# Substitutions in a minibinder against a halobacterial methionine sulfoxide reductase

## The starting design

The starting design is an 85-residue minibinder against peptide-methionine (R)-S-oxide reductase from Halobacteria.

Target sequence: MSEKSTGGEQTASDEDWREELDEDEYRILRECGTEPRGSSELLDVEGEGVFRCAGCGQELFRTDEKYGSGTGWPSFWAPAEDDAVDTRPDPGIFGERTEVVCSRCEGHLGHVFDDGPEPTGKRYCINGVALEFEGG

Starting binder: QLLAELDIDKETITKPDKNNNRTLIAYIKINGVRRRIIASGRAIGPSGYLEVDFYDENGNKLPFTFEGERITAEELAKFLAEKLQ

Predicted structure:
Amino acid sequence: MSEKSTGGEQTASDEDWREELDEDEYRILRECGTEPRGSSELLDVEGEGVFRCAGCGQELFRTDEKYGSGTGWPSFWAPAEDDAVDTRPDPGIFGERTEVVCSRCEGHLGHVFDDGPEPTGKRYCINGVALEFEGG
Amino acid sequence: QLLAELDIDKETITKPDKNNNRTLIAYIKINGVRRRIIASGRAIGPSGYLEVDFYDENGNKLPFTFEGERITAEELAKFLAEKLQ
Repeated sequence: MSEKSTGGEQTASDEDWREELDEDEYRILRECGTEPRGSSELLDVEGEGVFRCAGCGQELFRTDEKYGSGTGWPSFWAPAEDDAVDTRPDPGIFGERTEVVCSRCEGHLGHVFDDGPEPTGKRYCINGVALEFEGG
Repeated sequence: QLLAELDIDKETITKPDKNNNRTLIAYIKINGVRRRIIASGRAIGPSGYLEVDFYDENGNKLPFTFEGERITAEELAKFLAEKLQ
């Protein structure tokens, strides 16, 4: 039986995540929660750097793609690499939206919308709790 | 005790506008009395968070909003029943 691992961190069980993540991280990454609007310190990041998945450490976004959307949540017009995130349909009472997850650990990050800026027109609206910023 | 049922006309769900608002027409039935209502939902947050405004059949904005993530038709029906009685 071949392994599907391509290197890097493997997906952990729910019990392992409860041990590795604090309560807010678990609620957001594993239970698809939302952090309060305006609560993230990542809204006002200074300097260049990368944003890694708080669960598995994979690079997800960079400051180069970050912008001020005015929504109260960290926003990016593109991921760091095309395969850093995956998207999933997310049905709701006003129709379908698009969920964004970490491609490695499948932790919930946020949603992507079509109201973003050039060059992509996309707004990746991401819970700051799901990210760890690495400056420099 | 109120029995409430929300029937969303899925054919009326609009595409998102420039502010990510979508509207729909729904019928809220409360204790057998059916009313037509317009709901306007704005999706802006990272986890299915919605801000929903409501309008009566005459287009008048109703004086309440509903907010939450992953709002279901059942939750919305209960909310409307509490507000419209």

All structures and binding outcomes here are computational estimates, and none has been measured.

The binder loop spanning Ile44 to Gly48 lies against the target's strands. Its Pro46 rests among target Thr34, Trp73, Cys125, Ile126 and Asn127, while its Ser47 hydrogen-bonds to target Gly33, Thr34, His108 and Asn127. Nearby, binder Ile8, Ile13, Leu24, Ala39, Leu50, Val52 and Ile71 gather around Ile93 and Phe94, a hydrophobic pair on a target loop. Binder Glu51 forms a salt bridge with target Arg37.

Substitutions always refer to the binder. Each trial is built on and compared with the baseline, the best design so far.

## Trial 1: Leu50Val/Glu69Val

Leu50, on strand 4, lies against target Ile93 and Phe94, and loop residue Glu69 hydrogen-bonds to target Thr34. Once both valines are in the sequence, predicted affinity is higher, and this variant becomes the baseline. Val50 leaves the hydrophobic pair, Val69 makes nonpolar contact with Thr34, and binder Tyr49 gains a hydrogen bond to target Arg37. These mixed changes do not single out a cause.

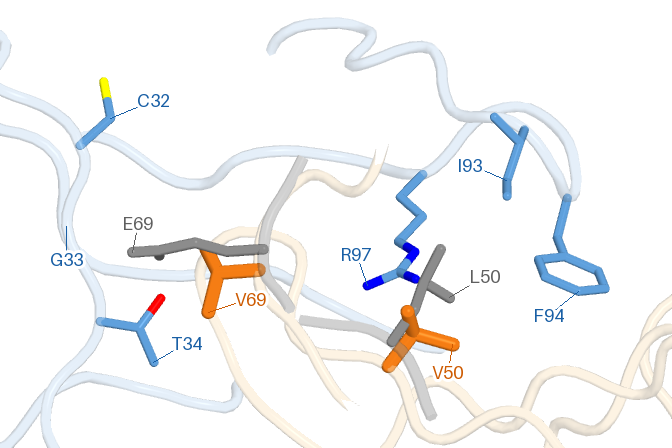
Glu69Val and Leu50Val near target Thr34, Ile93, Phe94 and Arg97, with old side chains gray, new ones orange and target residues blue. Each close-up shows one of several predicted models, with close polar atoms joined by dashes; the text counts only contacts that most of the models share.

## Trial 2: Ala43Glu/Ile71Thr/Thr72Ser

Ala43, on strand 3, touches target Arg97 and Phe113. Loop residue Ile71 meets target Ile93, which Thr72 only grazes. As a result of these substitutions, predicted affinity is lost. Glu43 adds a salt bridge to Arg97 and Thr71 still meets Ile93, but binder Ser47 and Tyr49 lose backbone hydrogen bonds. A new charge pair apparently does not guarantee a gain.

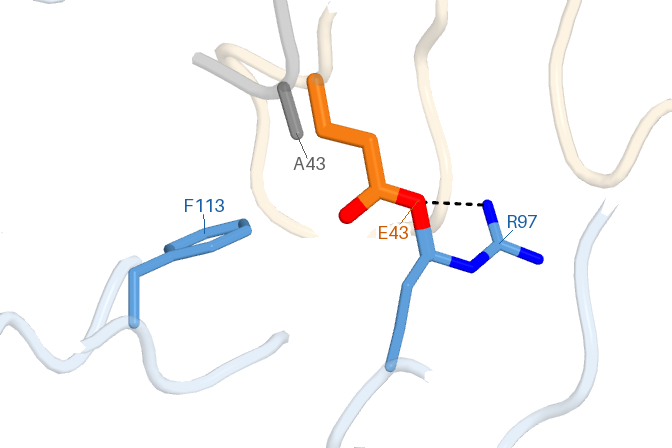
Ala43Glu with target Arg97 and Phe113.

## Trial 3: Ala43Glu/Ser47Gly

Ala43 sits against target Arg97 and Phe113, while loop residue Ser47 hydrogen-bonds to target Gly33, Thr34, His108, His111 and Asn127. The variant behaves as a compromised binder in the prediction. Gly47 keeps only a backbone bond to Thr34, and Glu43 forms no salt bridge. In this setting, little seems to compensate for the missing serine bonds.

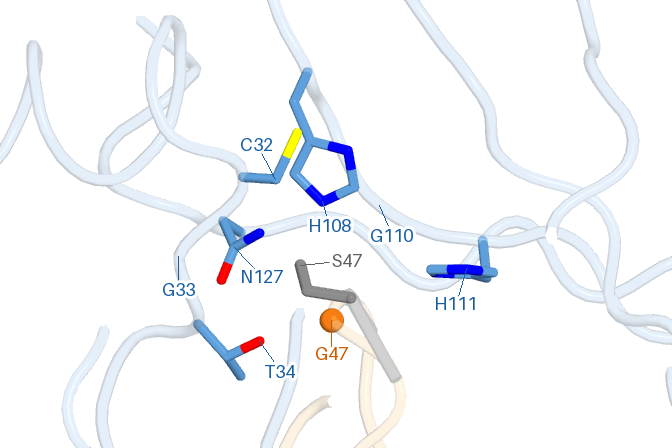
Ser47Gly with target Thr34, His108, His111 and Asn127.

## Trial 4: Leu24Phe/Val52Ile/Glu67Asn/Ile71Thr

Leu24 on strand 2 and Val52 on strand 4 both contact target Phe94. Ile71 touches target Ile93, and Glu67, on strand 5, has no regular partner. With these substitutions in place, expected affinity is much lower. The binder cannot be placed reliably. Enlarging two side chains around Phe94 may crowd it, but there are no dependable contacts to check.

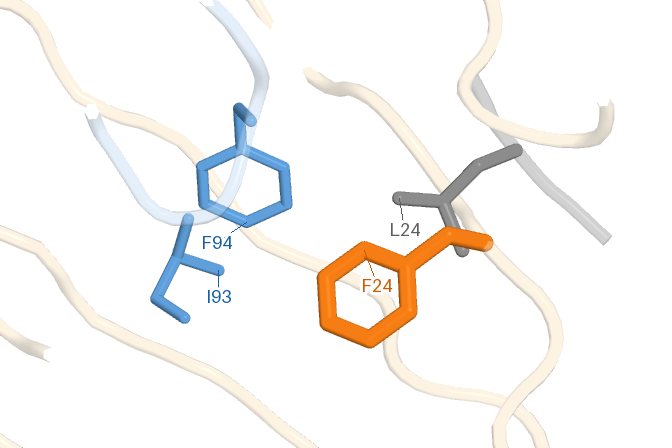
Leu24Phe with target Ile93 and Phe94.

## Trial 5: Gly41Ala/Ala43Glu/Val50Tyr

Gly41, on strand 3, skims target Phe94. Ala43 contacts target Arg97 and Phe113, and Val50 just reaches Arg97. As a result of the three substitutions, predicted affinity is gained, and the baseline now carries them. Ala41 and Tyr50 both settle against Phe94, although binder Arg22 and Ala39 stop packing there. Glu43 forms a salt bridge with Arg97 and a backbone hydrogen bond to target Arg123. Since Glu43 also appears in two predicted losses, the new methyl group and aromatic ring beside Phe94 plausibly contribute.

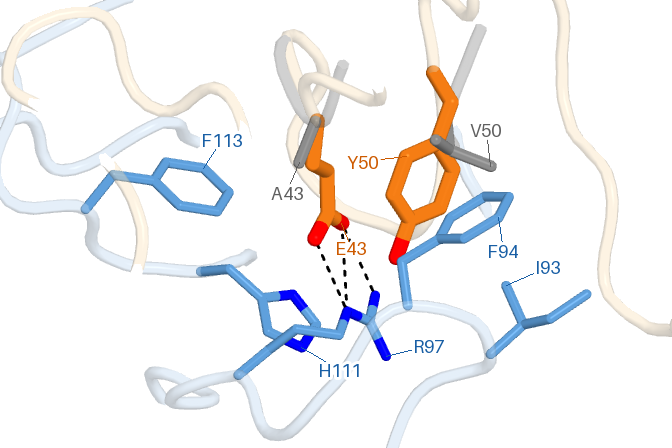
Ala43Glu and Val50Tyr with target Phe94, Arg97 and Phe113.

## Trial 6: Gly45Glu/Glu51Arg/Val52Ala

Loop residue Gly45 lies close to target Trp73, Phe113 and Cys125. On strand 4, Glu51 pairs with target Arg37 and Val52 contacts target Phe94. This variant is modelled as a severely compromised binder. The pose shifts, Glu45 and Ala52 have no consistent contacts, and Arg51 sits near Arg37. Charge repulsion, lost packing and too little room at position 45 could all contribute.

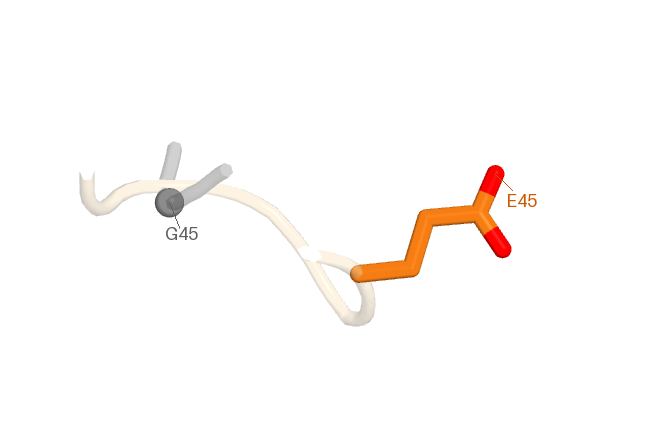
Gly45Glu, with the old binder laid onto the new pose and no target residue close enough to draw.

## Trial 7: Asn20Ser/Ile44Leu/Glu67Val/Ala73Gly

Asn20, on strand 2, touches target Phe113 and Asp115, and loop residue Ile44 rests on target Trp73. Glu67 now pairs with target Arg37, while Ala73, on helix 1, grazes target Ile93. Once these substitutions are made, computed affinity is lower. Ser20 hydrogen-bonds to Asp115, but Leu44 leaves Trp73 and Val67 cannot form a salt bridge. Those losses probably outweigh the new bond.

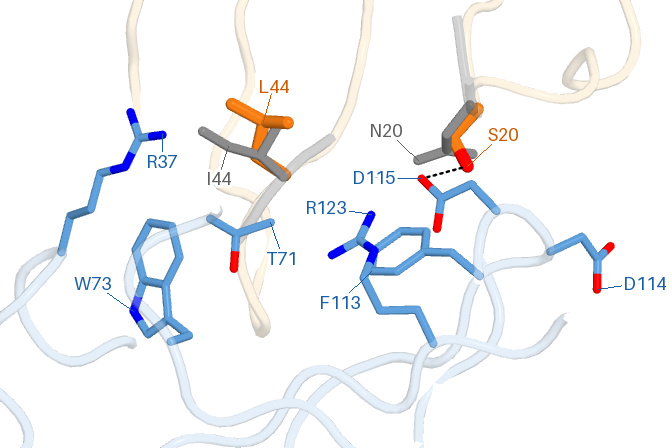
Ile44Leu and Asn20Ser with target Trp73, Phe113, Asp115 and Arg123.

## Trial 8: Lys18Glu/Arg22Tyr/Ser47Asp/Asn60Thr

Arg22, on strand 2, hydrogen-bonds to the backbone of target Phe94 and Glu96, and Ser47 to target Gly33, His108 and Asn127. In the loops, Lys18 brushes target Asp115 and Asn60 has no stable contact. As a result of this set, much predicted affinity is lost. Tyr22 lies on target Phe94 and Gly95 without the arginine's bonds. Asp47 is well supplied with hydrogen bonds, but stripping water from its charge may cost more than they return.

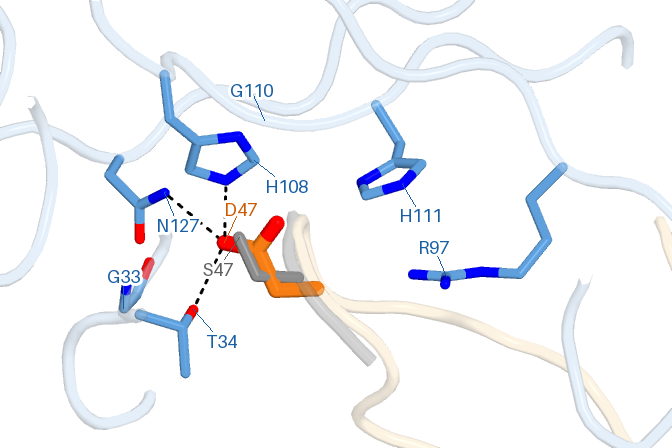
Ser47Asp with target Thr34, His108, His111 and Asn127.

## Trial 9: Ser47Gly/Val69Glu/Arg70Pro/Ile71Thr

All four positions are in loops. Ser47 bonds to target Gly33, His108 and Asn127, Val69 touches target Thr34, and Arg70 and Ile71 have no lasting contacts. The variant is predicted to be an improved binder and becomes the baseline. Pro70 now meets target Ile93, and binder Pro46 gains contact with Thr34. Gly47 makes just a backbone bond to Thr34, while Glu69 and Thr71 hardly engage the target. Proline may stiffen its loop while covering Ile93, though its effect is not isolated. The serine's bonds appear dispensable in this context.

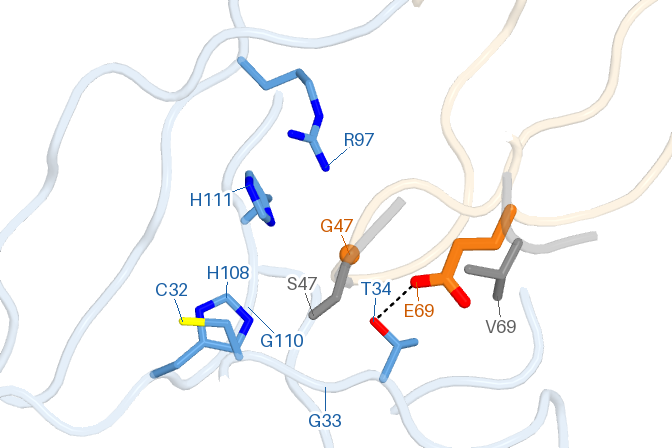
Ser47Gly and Val69Glu with target Thr34, Arg97, His108 and His111.

## Trial 10: Ile8Phe/Glu43Asp/Pro46Leu/Glu69Asp

Ile8, on strand 1, touches target Ile93, Glu43 pairs with target Arg97, and Glu69 skims target Thr34. Pro46 nestles among target Trp73, Cys125 and their neighbors, with backbone bonds to target His111. Once all four are replaced, predicted affinity is far lower. The pose shifts: Leu46 moves to target Thr71 and the shorter Asp43 disengages. Phe8 keeps Ile93 and Asp69 pairs with Arg97, but this probably cannot replace the compact proline's fit.

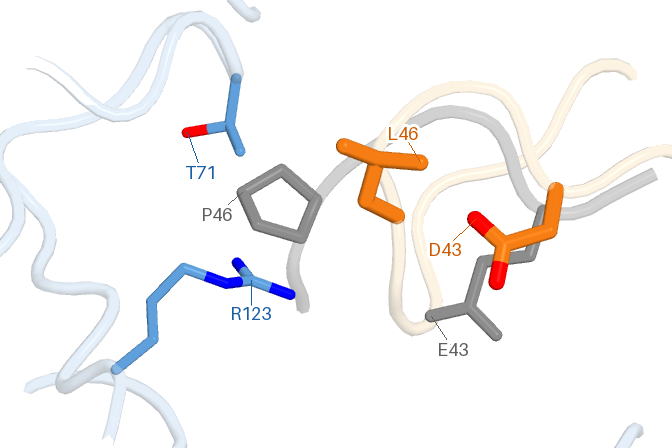
Pro46Leu and Glu43Asp with target Thr71 and Arg123, the old binder laid onto the new pose.

## Trial 11: Ile13Ala/Ala41Pro/Ile44Tyr

Loop residue Ile13 and strand residue Ala41 contact target Phe94, and Ile44 contacts target Trp73. As a result of these substitutions, expected affinity drops sharply. No trustworthy binding arrangement emerges. Alanine offers Phe94 less surface, and proline, lacking a backbone NH, may disturb strand 3.

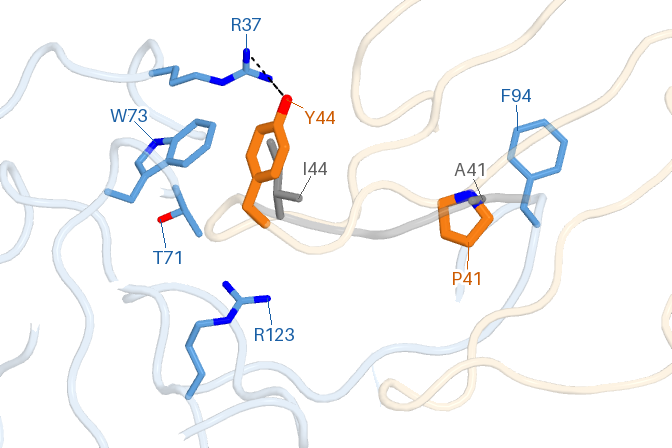
Ile44Tyr and Ala41Pro with target Arg37, Trp73, Phe94 and Arg123.

## Trial 12: Leu24Ile/Glu43Lys/Glu67Lys

Leu24 touches target Phe94, while Glu43 and Glu67 form salt bridges with target Arg97 and Arg37, respectively. The variant behaves as a badly compromised binder in the model. Its placement is uncertain, but the likely problem is that two positive charges now occupy positions that faced arginines.

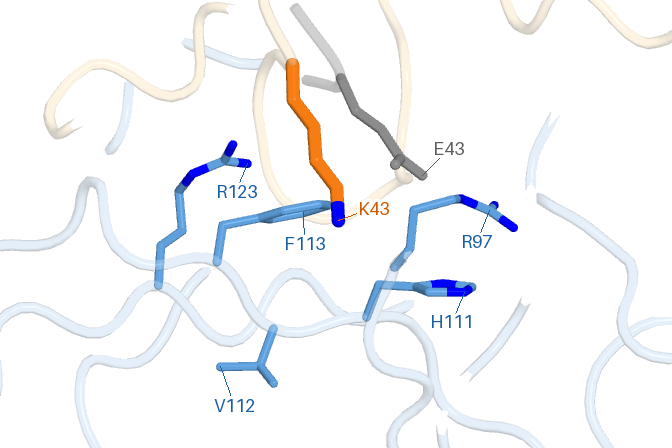
Glu43Lys with target Arg97, Phe113 and Arg123, the variant laid onto the earlier design's pose.

## Trial 13: Ile13Lys/Asn19Trp/Arg22His/Glu67Asp

Ile13 contacts target Phe94, and Arg22 bonds to the backbone of target Phe94 and Glu96. Loop residue Asn19 grazes target Asp115, and Glu67 pairs with target Arg37. With these substitutions, predicted affinity is much lower. Asp67 preserves the salt bridge and Trp19 stays peripheral, but His22 keeps only the bond to Glu96. Lys13 scarcely reaches Phe94, and binder Ile8 and Val52 lose their contacts, suggesting a loosened hydrophobic cluster.

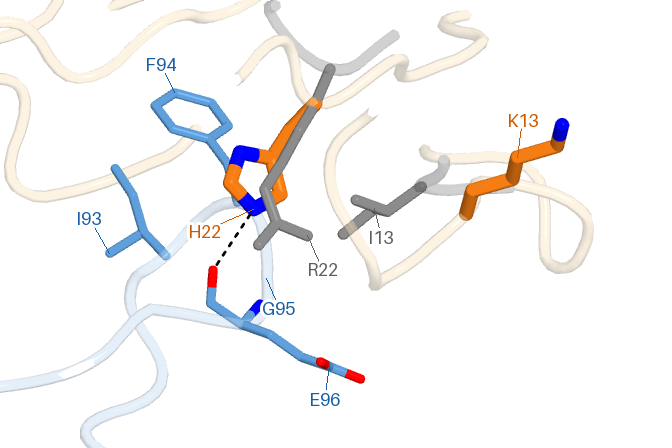
Arg22His and Ile13Lys with target Ile93, Phe94, Gly95 and Glu96.

## Trial 14: Glu43Lys/Gly47Lys

Glu43 pairs with target Arg97, and the backbone of Gly47 bonds to target Thr34. As a result of the two lysines, a great deal of computed affinity is lost. No reliable pose is found. Lys43 would presumably repel Arg97, and Lys47 may be too long for a site that accommodates serine or glycine.

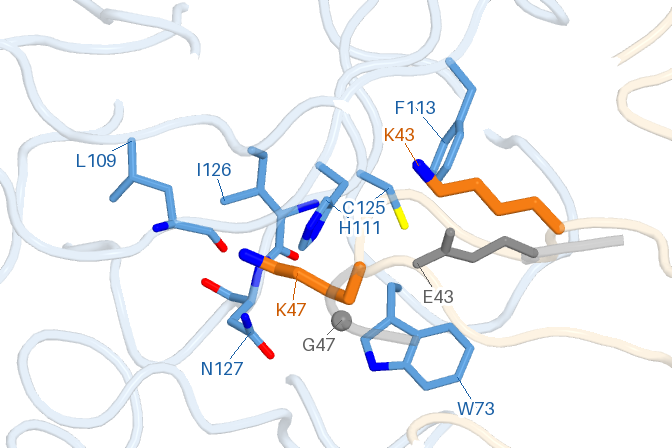
Gly47Lys and Glu43Lys with target Trp73, His111, Phe113 and Asn127, the variant laid onto the earlier design's pose.

## Trial 15: Leu24Tyr/Glu43Pro/Tyr50Trp

Leu24 and Tyr50 lie against target Phe94, and Glu43 engages target Arg97, Phe113 and Arg123. This variant is predicted to be a much poorer binder. Both new rings contact Phe94, but Pro43 loses Arg97 and binder Arg22 loses its bond to the Phe94 backbone. The extra bulk may unsettle neighboring contacts, and proline suits a strand poorly.

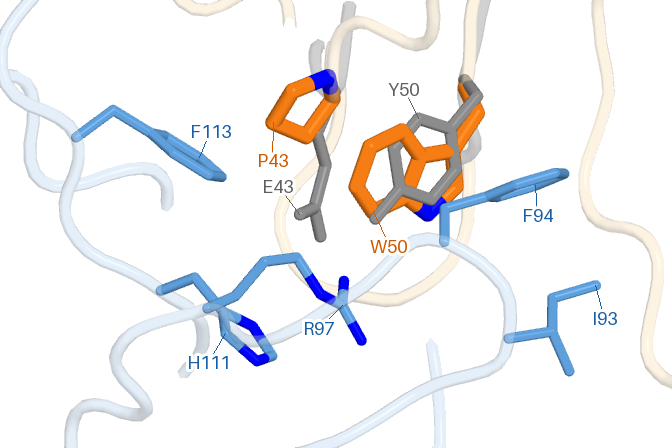
Glu43Pro and Tyr50Trp with target Phe94, Arg97 and Phe113.

## Trial 16: Gly45Val/Val52Arg

Gly45 sits near target Trp73, Phe113 and Cys125, and Val52 touches target Phe94. Once both are substituted, expected affinity is far lower. The model gives no dependable complex. As in trial 6, position 45 gains a side chain while position 52 loses its valine, so crowding and lost hydrophobic contact cannot be separated.

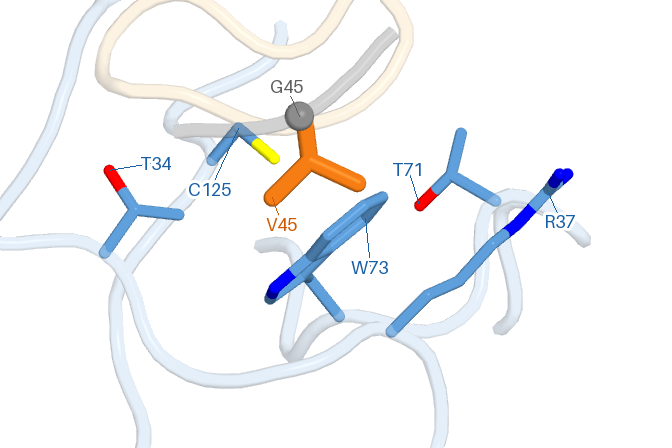
Gly45Val with target Thr34, Trp73 and Cys125, the variant laid onto the earlier design's pose.

## Trial 17: Arg22Ile/Ile44Arg/Tyr50Lys/Glu69Arg

Arg22 bonds to the target backbone at Phe94 and Glu96. Ile44 and Tyr50 rest on target Trp73 and Phe94, respectively, and Glu69 brushes target Thr34. As a result of these substitutions, predicted affinity falls steeply. The binding position is unresolved. Isoleucine cannot make the arginine's bonds, and the added positive charges probably suit neither the target's aromatic rings nor its arginines.

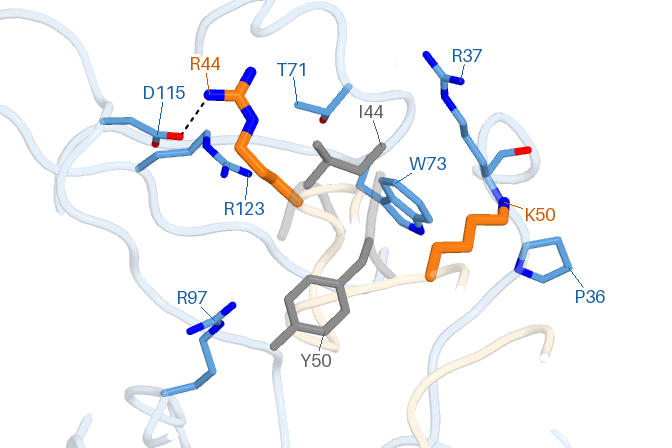
Ile44Arg and Tyr50Lys with target Arg37, Trp73, Arg97 and Arg123.

## Trial 18: Leu24Phe/Glu69Pro/Leu76Gln

Leu24 and the helix 1 residue Leu76 both contact target Phe94, while Glu69 lightly touches target Thr34. The variant is modelled as a severely weakened binder. Phe24 keeps its contact, but the polar Gln76 nearly lets go and Pro69 has no partner. Binder Ile8 and Pro70 also lose target Ile93, so the hydrophobic enclosure probably opens.

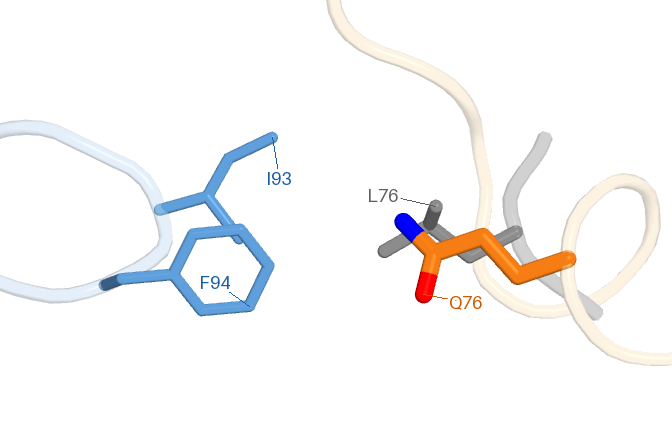
Leu76Gln with target Ile93 and Phe94.

## Trial 19: Leu24Ser/Ile44Trp

Leu24 lies against target Phe94, and Ile44 against target Trp73. Once both substitutions are in the sequence, predicted affinity is lower. The small Ser24 hardly reaches Phe94, and Trp44 turns to target Arg37 and Thr71 while keeping its backbone bond to target Arg123. Losing packing against both of the target's rings is the likely cost.

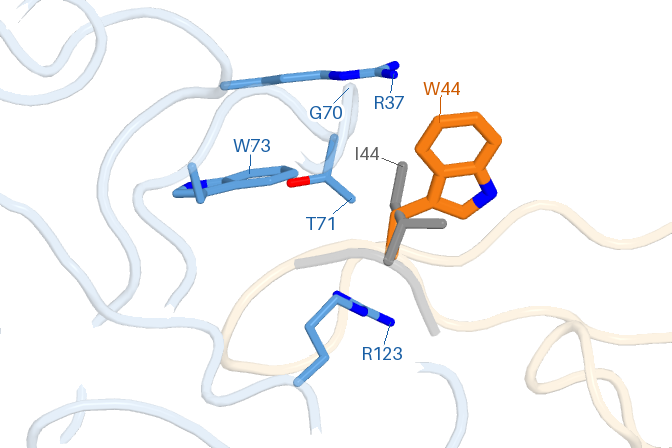
Ile44Trp with target Arg37, Thr71, Trp73 and Arg123.

## The final design

The best design is the variant from trial 9, predicted to bind far better than the start and with a confidently modelled interface. It carries Gly41Ala/Ala43Glu/Ser47Gly/Leu50Tyr/Arg70Pro/Ile71Thr, with position 69 back at glutamate.

Final binder: QLLAELDIDKETITKPDKNNNRTLIAYIKINGVRRRIIASAREIGPGGYYEVDFYDENGNKLPFTFEGEPTTAEELAKFLAEKLQ

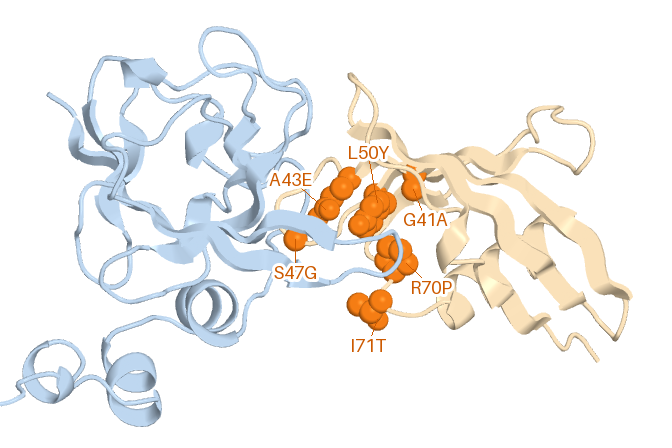
The final complex, target pale blue and binder pale orange, with side chains that differ from the start as orange spheres.

## What this target wants

Every trial combines substitutions, so individual preferences are inferences.

The predictions favor a fitted hydrophobic enclosure of the target's Ile93 and Phe94. Binder Ile13, Leu24, Ala41, Tyr50, Val52 and Leu76 surround Phe94, Ile8 and Pro70 cover Ile93, and Arg22 hydrogen-bonds to the adjoining target backbone. Every replacement of Leu24 or Arg22 accompanies a predicted loss.

They also favor a compact binder loop: Ile44 against target Trp73, glycine at 45, Pro46 beside target Cys125 and His111, and a small, uncharged residue at 47. Acidic side chains complete the interface, with binder Glu43 facing target Arg97 and binder Glu51 and Glu67 facing target Arg37.

The predictions disfavor positive charges at those acidic positions, bulky or charged side chains at 45 to 47, proline in strand 3, and polar replacements in the hydrophobic cluster around target Phe94.